The binder, a nanobody, covers an exposed strand edge on a cadherin domain of human cadherin-23, together with a largely nonpolar patch formed by the neighboring strands. All structures and effects on binding described here are computed, not measured.

Target sequence: DQPSYQEAVFEDVPVGTIILTVTATDADSGNFALIEYSLGDGESKFAINPTTGDIYVLSSLDREKKDHYILTALAKDNPGDVASNRRENSVQVVIQVLDVNDCRPQF

Starting nanobody sequence: QVQLVESGGGLVQAGDSLRVSCAGSGFGDNLDSRGWFRQAPGKEREFVASISSGGRITYADSVRGRFTISRDNAESMMYLQMNSLKPEDTAVYYCAAKILLARTGNFEIFRTYWGQGTQVTVSS

Structure prediction before any mutation:
């Protein structure tokens, strides 16, 4: 099983906004400072900072075109190390896109 | 739930000082860090300063020596003291909090929450 997590963002979130950060918690190969993050398919809407693990909005969202995204964040604990490349070093993040007119608290 | 409310913005003259405040609630035990970002018209939001739950402070180079981030004894308030203000400091200042949401597999997942911002305008 691949670990997964679900969050929501409003469709009017500005480009460049950091929405989530993923951080590898256990670098058993001992060289945690060399963690490189990548995102499997952000569909040109989300990207990840390869050093910090920050997931940010790359281009504007439109809930009428697509109301959710399934992202896979990968952590590589040593680019030259053969040990890391599988589900054990990945996490799935589901992003629901919310309509600004329906979802903002008014009270 | 996490709430962040900025206050203290206003119009000042170049060379003046101003303090902006952020009231935060709903963090529980999961607060990783808090900080300030700013966004000037036509520009991307940029980092200004942060303070971790353990007290580690970081500043952007553009404000180092002029701005001071701090927090109160109860950790419910965060402040940004801005001295020697310049017209280039004109921006909406946003409070942000980074909250641990989950540990899953070998990962920690954090959410960044944002306040609505407070306008700081520095006239020449």
């Amino acid at each position: 099983d691949q670990p997964s997590y679900q969050e929501a963002v409003f469709e009017d979130v500005p480009v460049g906004t950091i929405i989530l950060t993923v951080t590898a918690t256990d670098a058993d190969s001992g060289n945690f400072a060399l963690i490189e993050y990548s995102l499997g398919d952000g569909e040109s809407k989300f990207a990840i900072n390869p050093t910090t693990g920050d997931i940010y909005v790359l281009s504007s969202l439109d809930r009428e075109k697509k109301d959710h995204y399934i992202l896979t964040a990968l952590a590589k604990d040593n680019p030259g190390d053969v040990a890391s490349n599988r589900r054990e070093n990945s996490v799935q993040v589901v992003i629901q896109v919310l309509d600004v007119n329906d979802c903002r608290p008014q009270f | 739930q996490v709430q962040l409310v900025e206050s203290g913005g206003g119009l000042v003259q170049a060379g003046d000082s101003l303090r902006v405040s952020c009231a935060g609630s709903g963090f529980g035990d999961n607060l990783d860090s808090r900080g300030w970002f700013r966004q000037a018209p036509g520009k991307e939001r940029e980092f200004v300063a942060s303070i971790s739950s353990g007290g580690r402070i970081t500043y952007a180079d553009s404000v180092r020596g002029r701005f001071t981030i701090s927090r109160d004894n109860a950790e419910s308030m965060m402040y940004l003291q801005m001295n020697s203000l310049k017209p280039e400091d004109t921006a909406v200042y946003y409070c942000a909090a980074k909250i641990l949401l989950a540990r899953t597999g070998n990962f920690e997942i954090f959410r960044t929450y944002w306040g609505q911002g407070t306008q700081v305008t520095v006239s020449s």

Numbering runs sequentially along each chain rather than by an antibody scheme. In the starting model, the binder's CDR3 loop lies along the strand edge, where N106, E108, F110 and T112 make backbone hydrogen bonds with target T25, T23, T21 and I19, respectively. Binder F107 and I109 face the nonpolar patch, and R111 forms a salt bridge with target E7. Each design is compared with the parent sequence, meaning the best one so far.

## Design 1: F107S

F107S is predicted to diminish binding sharply. The parent's phenylalanine rests against target A24, A75, N89, S90 and V91, whereas the serine variant cannot be placed reliably. A small polar side chain probably leaves this patch uncovered.

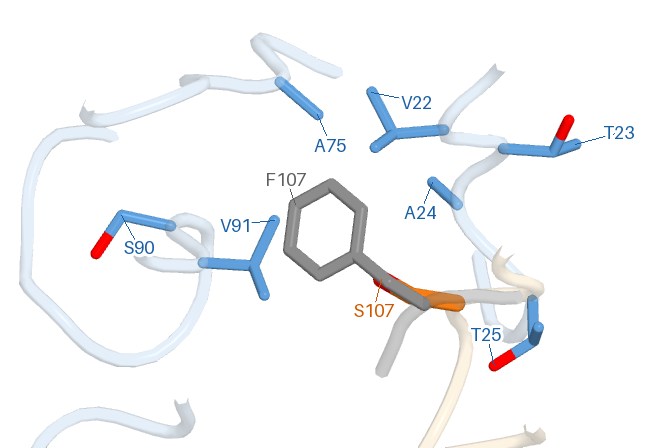
F107S overlaid on the parent pose near target A24, A75 and V91, with the old side chain gray, the new one orange and target residues blue. Here and below, any dashes link polar atoms that lie close in one sampled model; the text follows the consensus of the predictions, so the two can differ.

## Design 2: K98N+N106K+F110M+R111F

Together, K98N+N106K+F110M+R111F are predicted to diminish binding greatly. In the parent, binder K98 and F110 lie against target T21, N106 bonds to target T25, and R111 pairs with target E7. The variant has no dependable pose. Phenylalanine cannot keep the salt bridge, but its effect is not isolated.

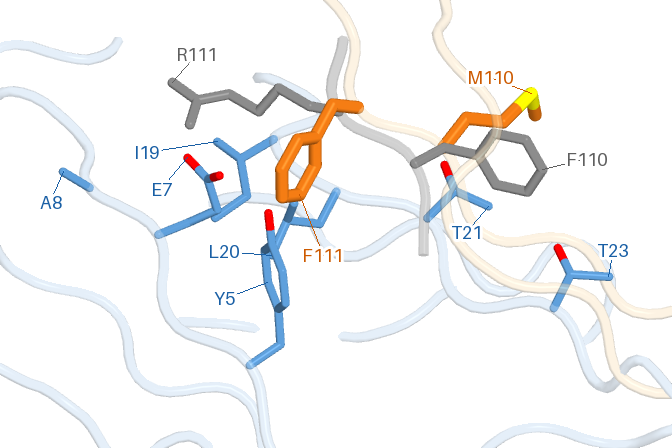
R111F and F110M superimposed on the parent pose, beside target E7, L20 and T21.

## Design 3: K98H+N106T

K98H+N106T is predicted to diminish binding by a wide margin. Binder H98 only grazes target T21, where lysine packed, while T106 keeps the bonds to target T25. Elsewhere, binder R111 loses target A8 and L20, T112 loses its bond to target I19, and I109 gains target L20. These shifts do not clearly explain so large a drop.

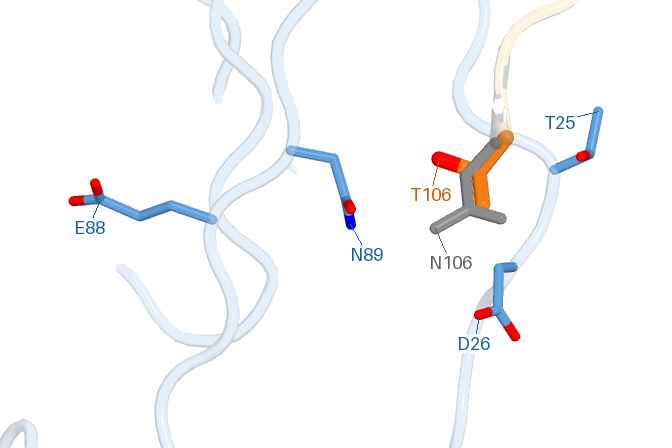
N106T with target T25, D26, E88 and N89.

## Design 4: K98N+A102M+T104N+R111P

Much diminished binding is predicted for K98N+A102M+T104N+R111P. The original residues touch target T21, Y5, P3 and E7, respectively, and no trustworthy complex emerges after their replacement. Proline removes the charge facing E7 and constrains the backbone, though any of the mutations could contribute.

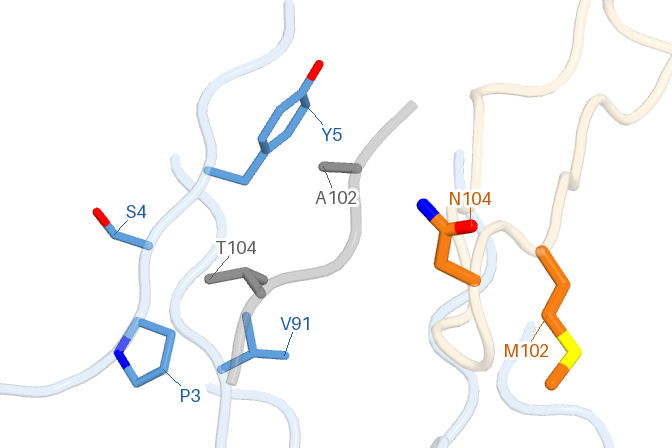
A102M and T104N laid over the parent pose, near target P3, S4, Y5 and V91.

## Design 5: D32K

The CDR1 mutation D32K is predicted to diminish binding. Neither side chain contacts the target consistently, yet binder I109, R111 and T112 show the same contact shifts as in design 3. The charge reversal may act indirectly on CDR3, but direct contacts offer no explanation.

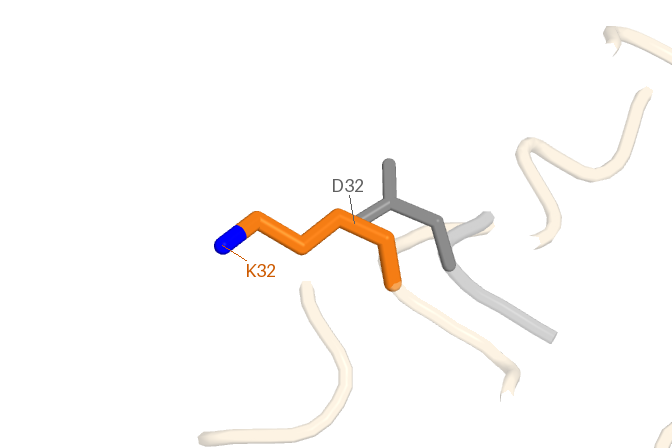
D32K, with no target residue near enough to be drawn.

## Design 6: K98H+L101F+I109D+R111Y

The combination K98H+L101F+I109D+R111Y is predicted to diminish binding severely, and its placement is uncertain. In the parent, binder K98 touches target T21, L101 meets target Y5 and E7, and I109 sits against target Y5, V22 and V91. Aspartate would bring a charge into that last, nonpolar site, while tyrosine cannot replace R111's salt bridge. Both are plausible causes.

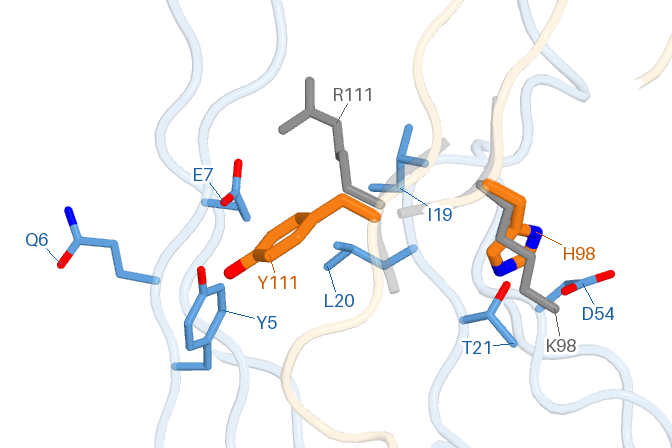
R111Y and K98H on the parent pose, with target E7, L20, T21 and D54.

## Design 7: I109P

On its own, I109P is predicted to diminish binding strongly. Isoleucine's packing against target Y5, V22 and V91 gives way to a model with no settled position. Proline offers less nonpolar reach and probably distorts the strand between binder E108 and F110, both of which pair with the target backbone.

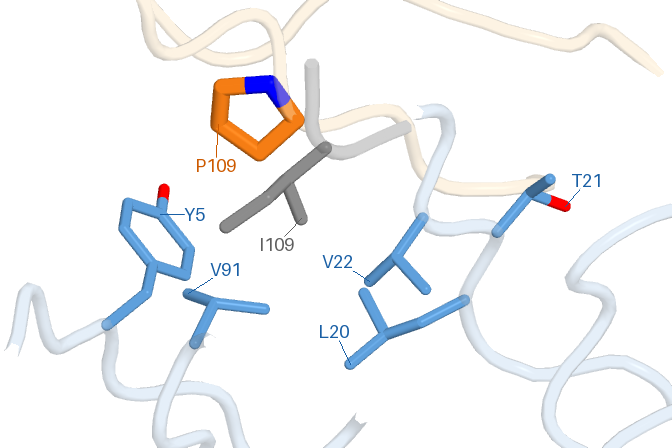
I109P overlaid on the parent pose among target Y5, V22 and V91.

## Design 8: T104V

T104V is predicted to leave binding about the same, so it is not carried forward. Threonine touches only target P3, while the similarly sized, nonpolar valine also reaches S4, Y5 and V91. The shifts at binder I109, R111 and T112 from designs 3 and 5 recur, suggesting that they alone do not explain those losses.

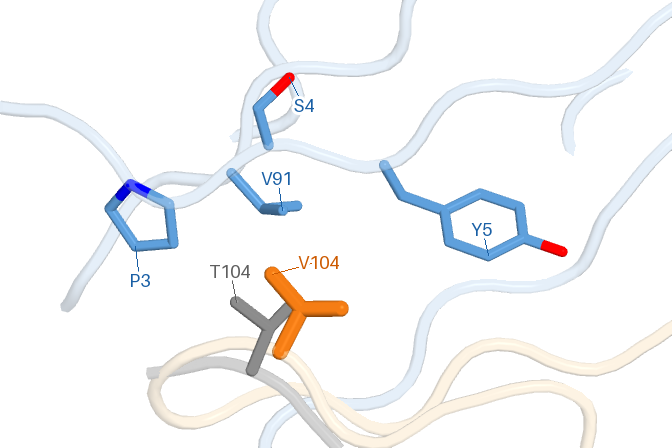
T104V beside target P3, S4, Y5 and V91.

## Design 9: K98E+N106P+F110D+R111A

With K98E+N106P+F110D+R111A, binding is predicted to diminish, and the nanobody adopts a different pose. Binder E98 has no lasting contact, P106 moves from target T25 to R87 and E88, and D110 pairs with target T23 instead of T21. Binder A111 lacks the salt bridge and only brushes target L20, T21 and V22. The displaced strand pairing appears to be a poorer fit.

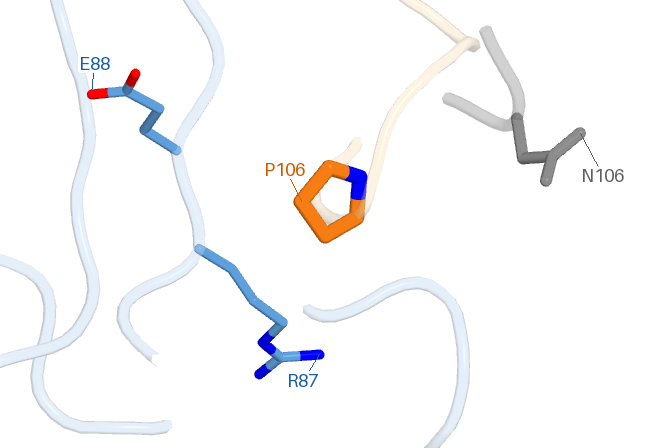
N106P near target R87 and E88, with the parent binder laid onto the new pose.

## Design 10: N106Y+E108I+I109H+F110E

N106Y+E108I+I109H+F110E is predicted to diminish binding substantially. The parent residues pair with target T25, T23 and T21 and, through I109, cover the nonpolar patch. No reliable arrangement replaces these contacts. More polar side chains at binder positions 109 and 110 may be responsible, though neither is tested alone.

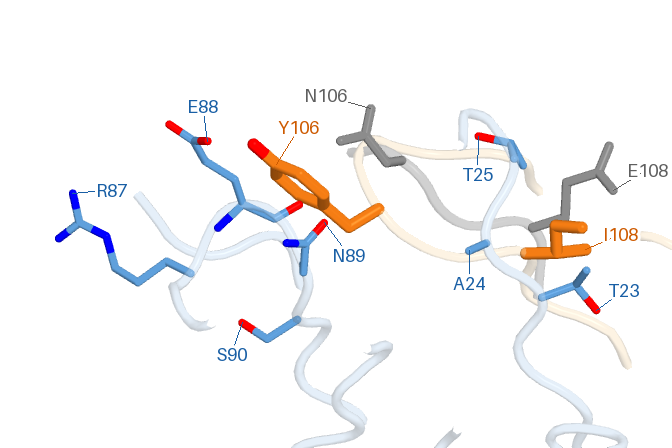
N106Y and E108I superimposed on the parent pose, near target T23, T25 and N89.

## Design 11: F107H+F110H

The pair F107H+F110H is predicted to diminish binding steeply. Binder F107 covers the patch around target A75 and V91, and F110 lies on target T21, but the variant's contacts cannot be assigned with confidence. Histidine keeps a ring yet is smaller and more polar, which likely suits these surfaces less well.

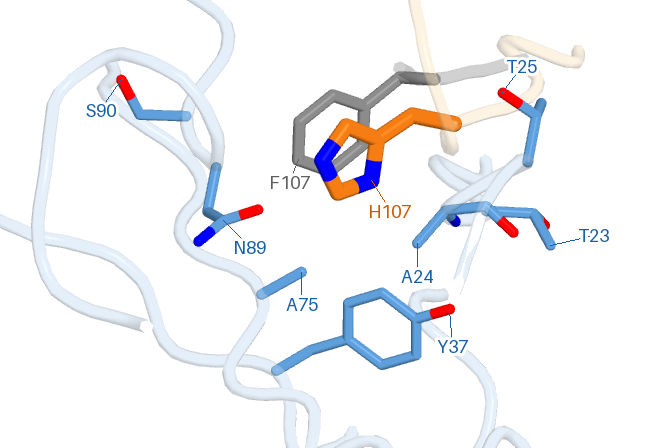
F107H on the parent pose, with target A24, Y37, A75 and N89.

## Design 12: T104D+F107W

T104D+F107W is predicted to boost binding and becomes the parent sequence. Binder W107 retains the phenylalanine's contacts, extends to target V22, T23 and Y37, and hydrogen bonds to the backbone of target S90. Binder D104 trades target P3 for packing and a hydrogen bond with Y5, which binder L101 no longer touches. The larger ring and its NH donor could explain the gain, but this design does not separate the mutations.

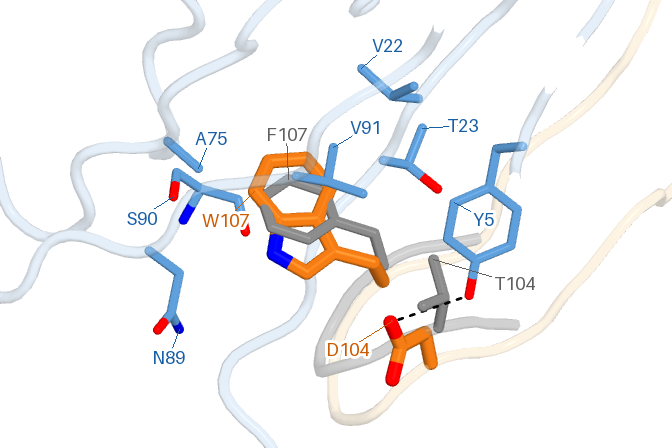
F107W and T104D with target Y5, V22, A75, S90 and V91.

## Design 13: K98P

Introducing K98P is predicted to diminish binding drastically. Lysine, near the start of CDR3, leans on target T21, and with proline there is no credible pose. Either the lost contact or a constrained loop base could be the cause.

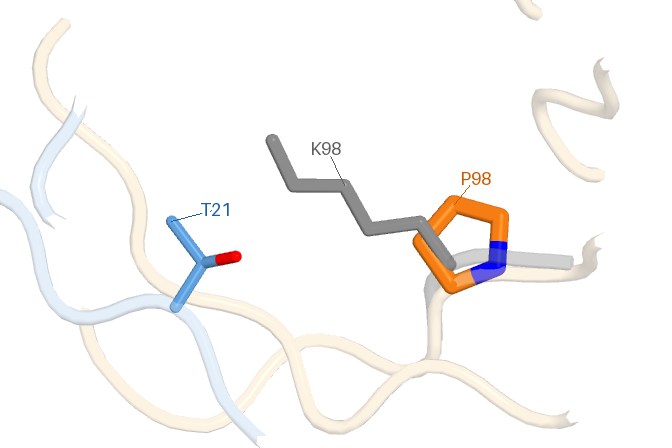
K98P laid over the parent pose next to target T21.

## Design 14: L101H

Binding is predicted to diminish heavily with L101H. The parent's leucine lies against target E7, while the histidine variant finds no well-defined position. An aliphatic side chain may help seat the loop, although this modest contact hardly explains the size of the effect.

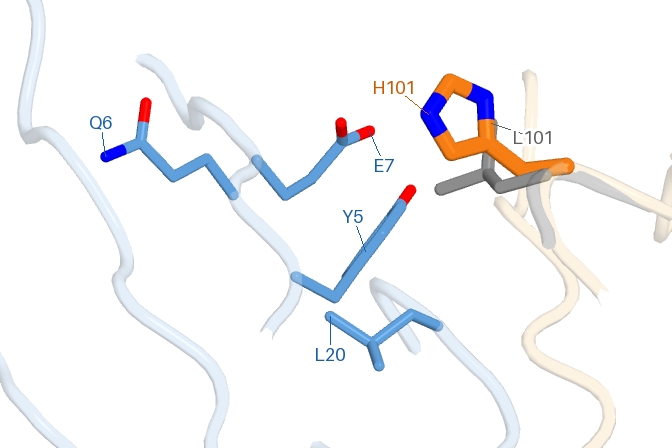
L101H near target Y5, Q6, E7 and L20.

## Design 15: L101N+N106W+E108Q+R111W

L101N+N106W+E108Q+R111W is predicted to diminish binding greatly, and the pose changes. Binder N101 loses target E7, while W106 and Q108 give up their backbone bonds and merely skim the area around target N89. Binder W111 leaves E7 to bond with target Y5, T23 and T25 and pack along T23 to T25. These contacts apparently cannot replace the original pairing and salt bridge.

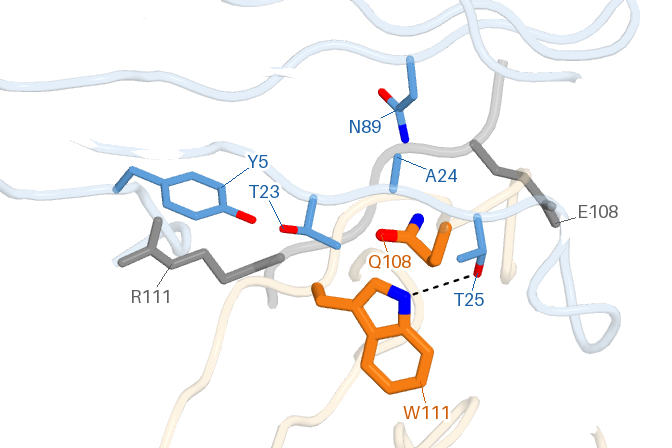
R111W and E108Q near target Y5, T23, T25 and N89, with the parent binder laid onto the new pose.

## Design 16: T112W

The single mutation T112W is predicted to boost binding, and it joins T104D+F107W in the parent sequence. Like threonine, tryptophan touches target I18 and pairs with the backbone of I19. It adds packing on target I19 and L20 and a hydrogen bond to T21. The broad indole ring seems well matched to this nonpolar stretch with a hydroxyl group at its edge.

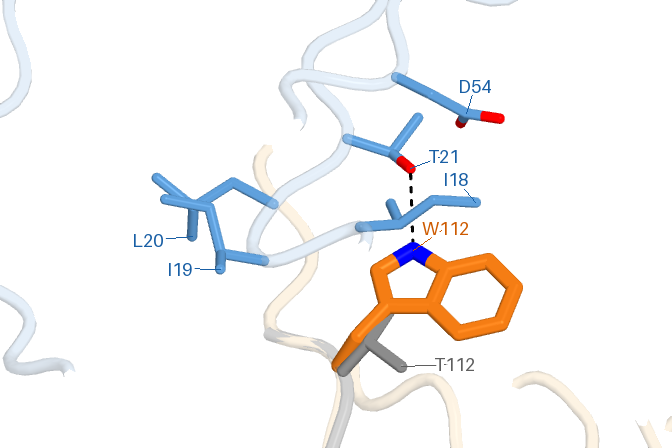
T112W with target I18, I19, L20 and T21.

## Design 17: D104T

The reversion D104T is predicted to leave binding essentially unchanged, and the parent sequence keeps D104. Both residues touch target P3 in this background, but only aspartate hydrogen bonds to Y5. That bond appears dispensable, which points to F107W as the likelier source of the gain in design 12.

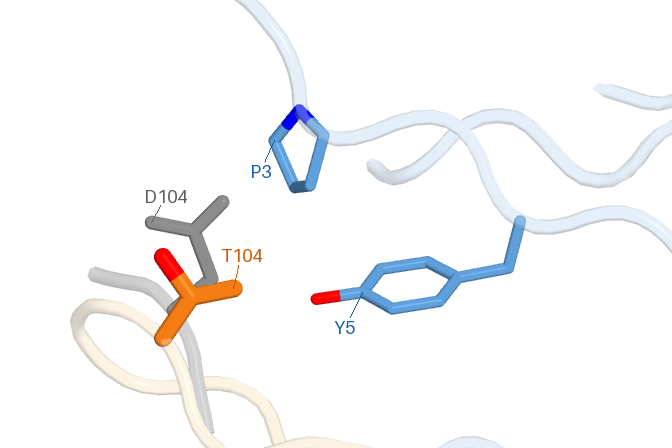
D104T beside target P3 and Y5.

## Design 18: L101V+N106R+W107F+E108L

A boost in binding is predicted for L101V+N106R+W107F+E108L, which becomes the parent sequence. Binder R106 keeps the bonds to target T25 and adds packing on A24, a hydrogen bond to the A75 backbone and a salt bridge with D77. Binder V101 touches target Y5 instead of E7, L108 preserves the pairing with target T23, and F107 gives up tryptophan's extra contacts.

Elsewhere, binder D104 moves from target P3 and Y5 to S4, and binder I109 exchanges target V22 for S4. Arginine's reach to an acidic residue is an attractive explanation, but no mutation can be credited individually.

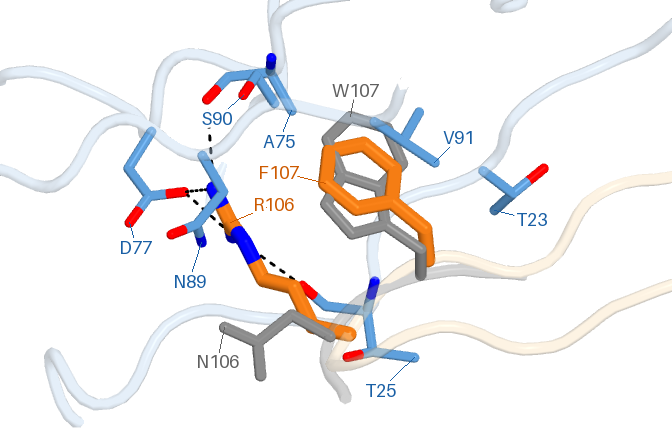
W107F and N106R with target T25, A75, D77, N89 and V91.

## Design 19: L108R+I109R

L108R+I109R is predicted to diminish binding sharply. In the parent, binder L108 pairs with target T23 and I109 rests on target S4 and Y5, whereas the variant has no convincing placement. A long, charged side chain at 109 probably fits the nonpolar patch poorly, though R108 may also contribute.

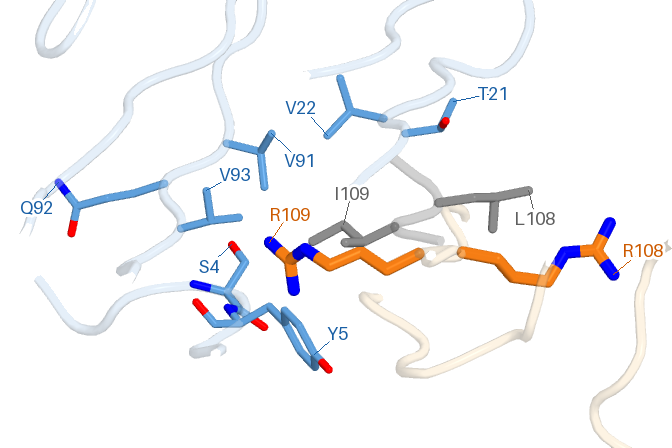
I109R and L108R overlaid on the parent pose, near target S4, Y5, V22 and V91.

## Final sequence and interface preferences

Design 18 is the best overall and is predicted to bind far better than the starting nanobody. It carries L101V+T104D+N106R+E108L+T112W, with phenylalanine restored at 107.

Final sequence: QVQLVESGGGLVQAGDSLRVSCAGSGFGDNLDSRGWFRQAPGKEREFVASISSGGRITYADSVRGRFTISRDNAESMMYLQMNSLKPEDTAVYYCAAKILVARDGRFLIFRWYWGQGTQVTVSS

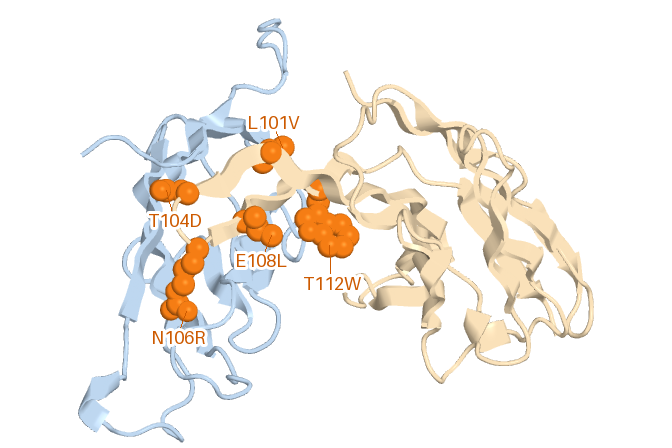
The whole final complex, with the target pale blue, the binder pale orange and side chains that differ from the start as orange spheres.

The predictions favor a CDR3 that extends the target's sheet, with the backbone of binder positions 106, 108, 110 and 112 paired to target T25, T23, T21 and I19. On that frame, they favor phenylalanine or tryptophan at 107 over target A24, A75 and V91, isoleucine at 109 beside target Y5, and tryptophan at 112 along target I18 to L20. The last is the only gain traced to a lone mutation. The best model also has binder arginines at 106 and 111, facing target D77 and E7, although the evidence for each comes from combined mutations.

Binder position 104 accepts threonine, valine or aspartate, 108 works with glutamate or leucine, and 101 does best with leucine or valine. Every design that replaces K98, F110 or R111 has weaker predicted binding, mostly alongside other changes. The predictions argue against small or polar residues at 107, charged or polar residues at 109, histidine at 101, proline at 98 or within the pairing strand, and charge reversal at binder D32.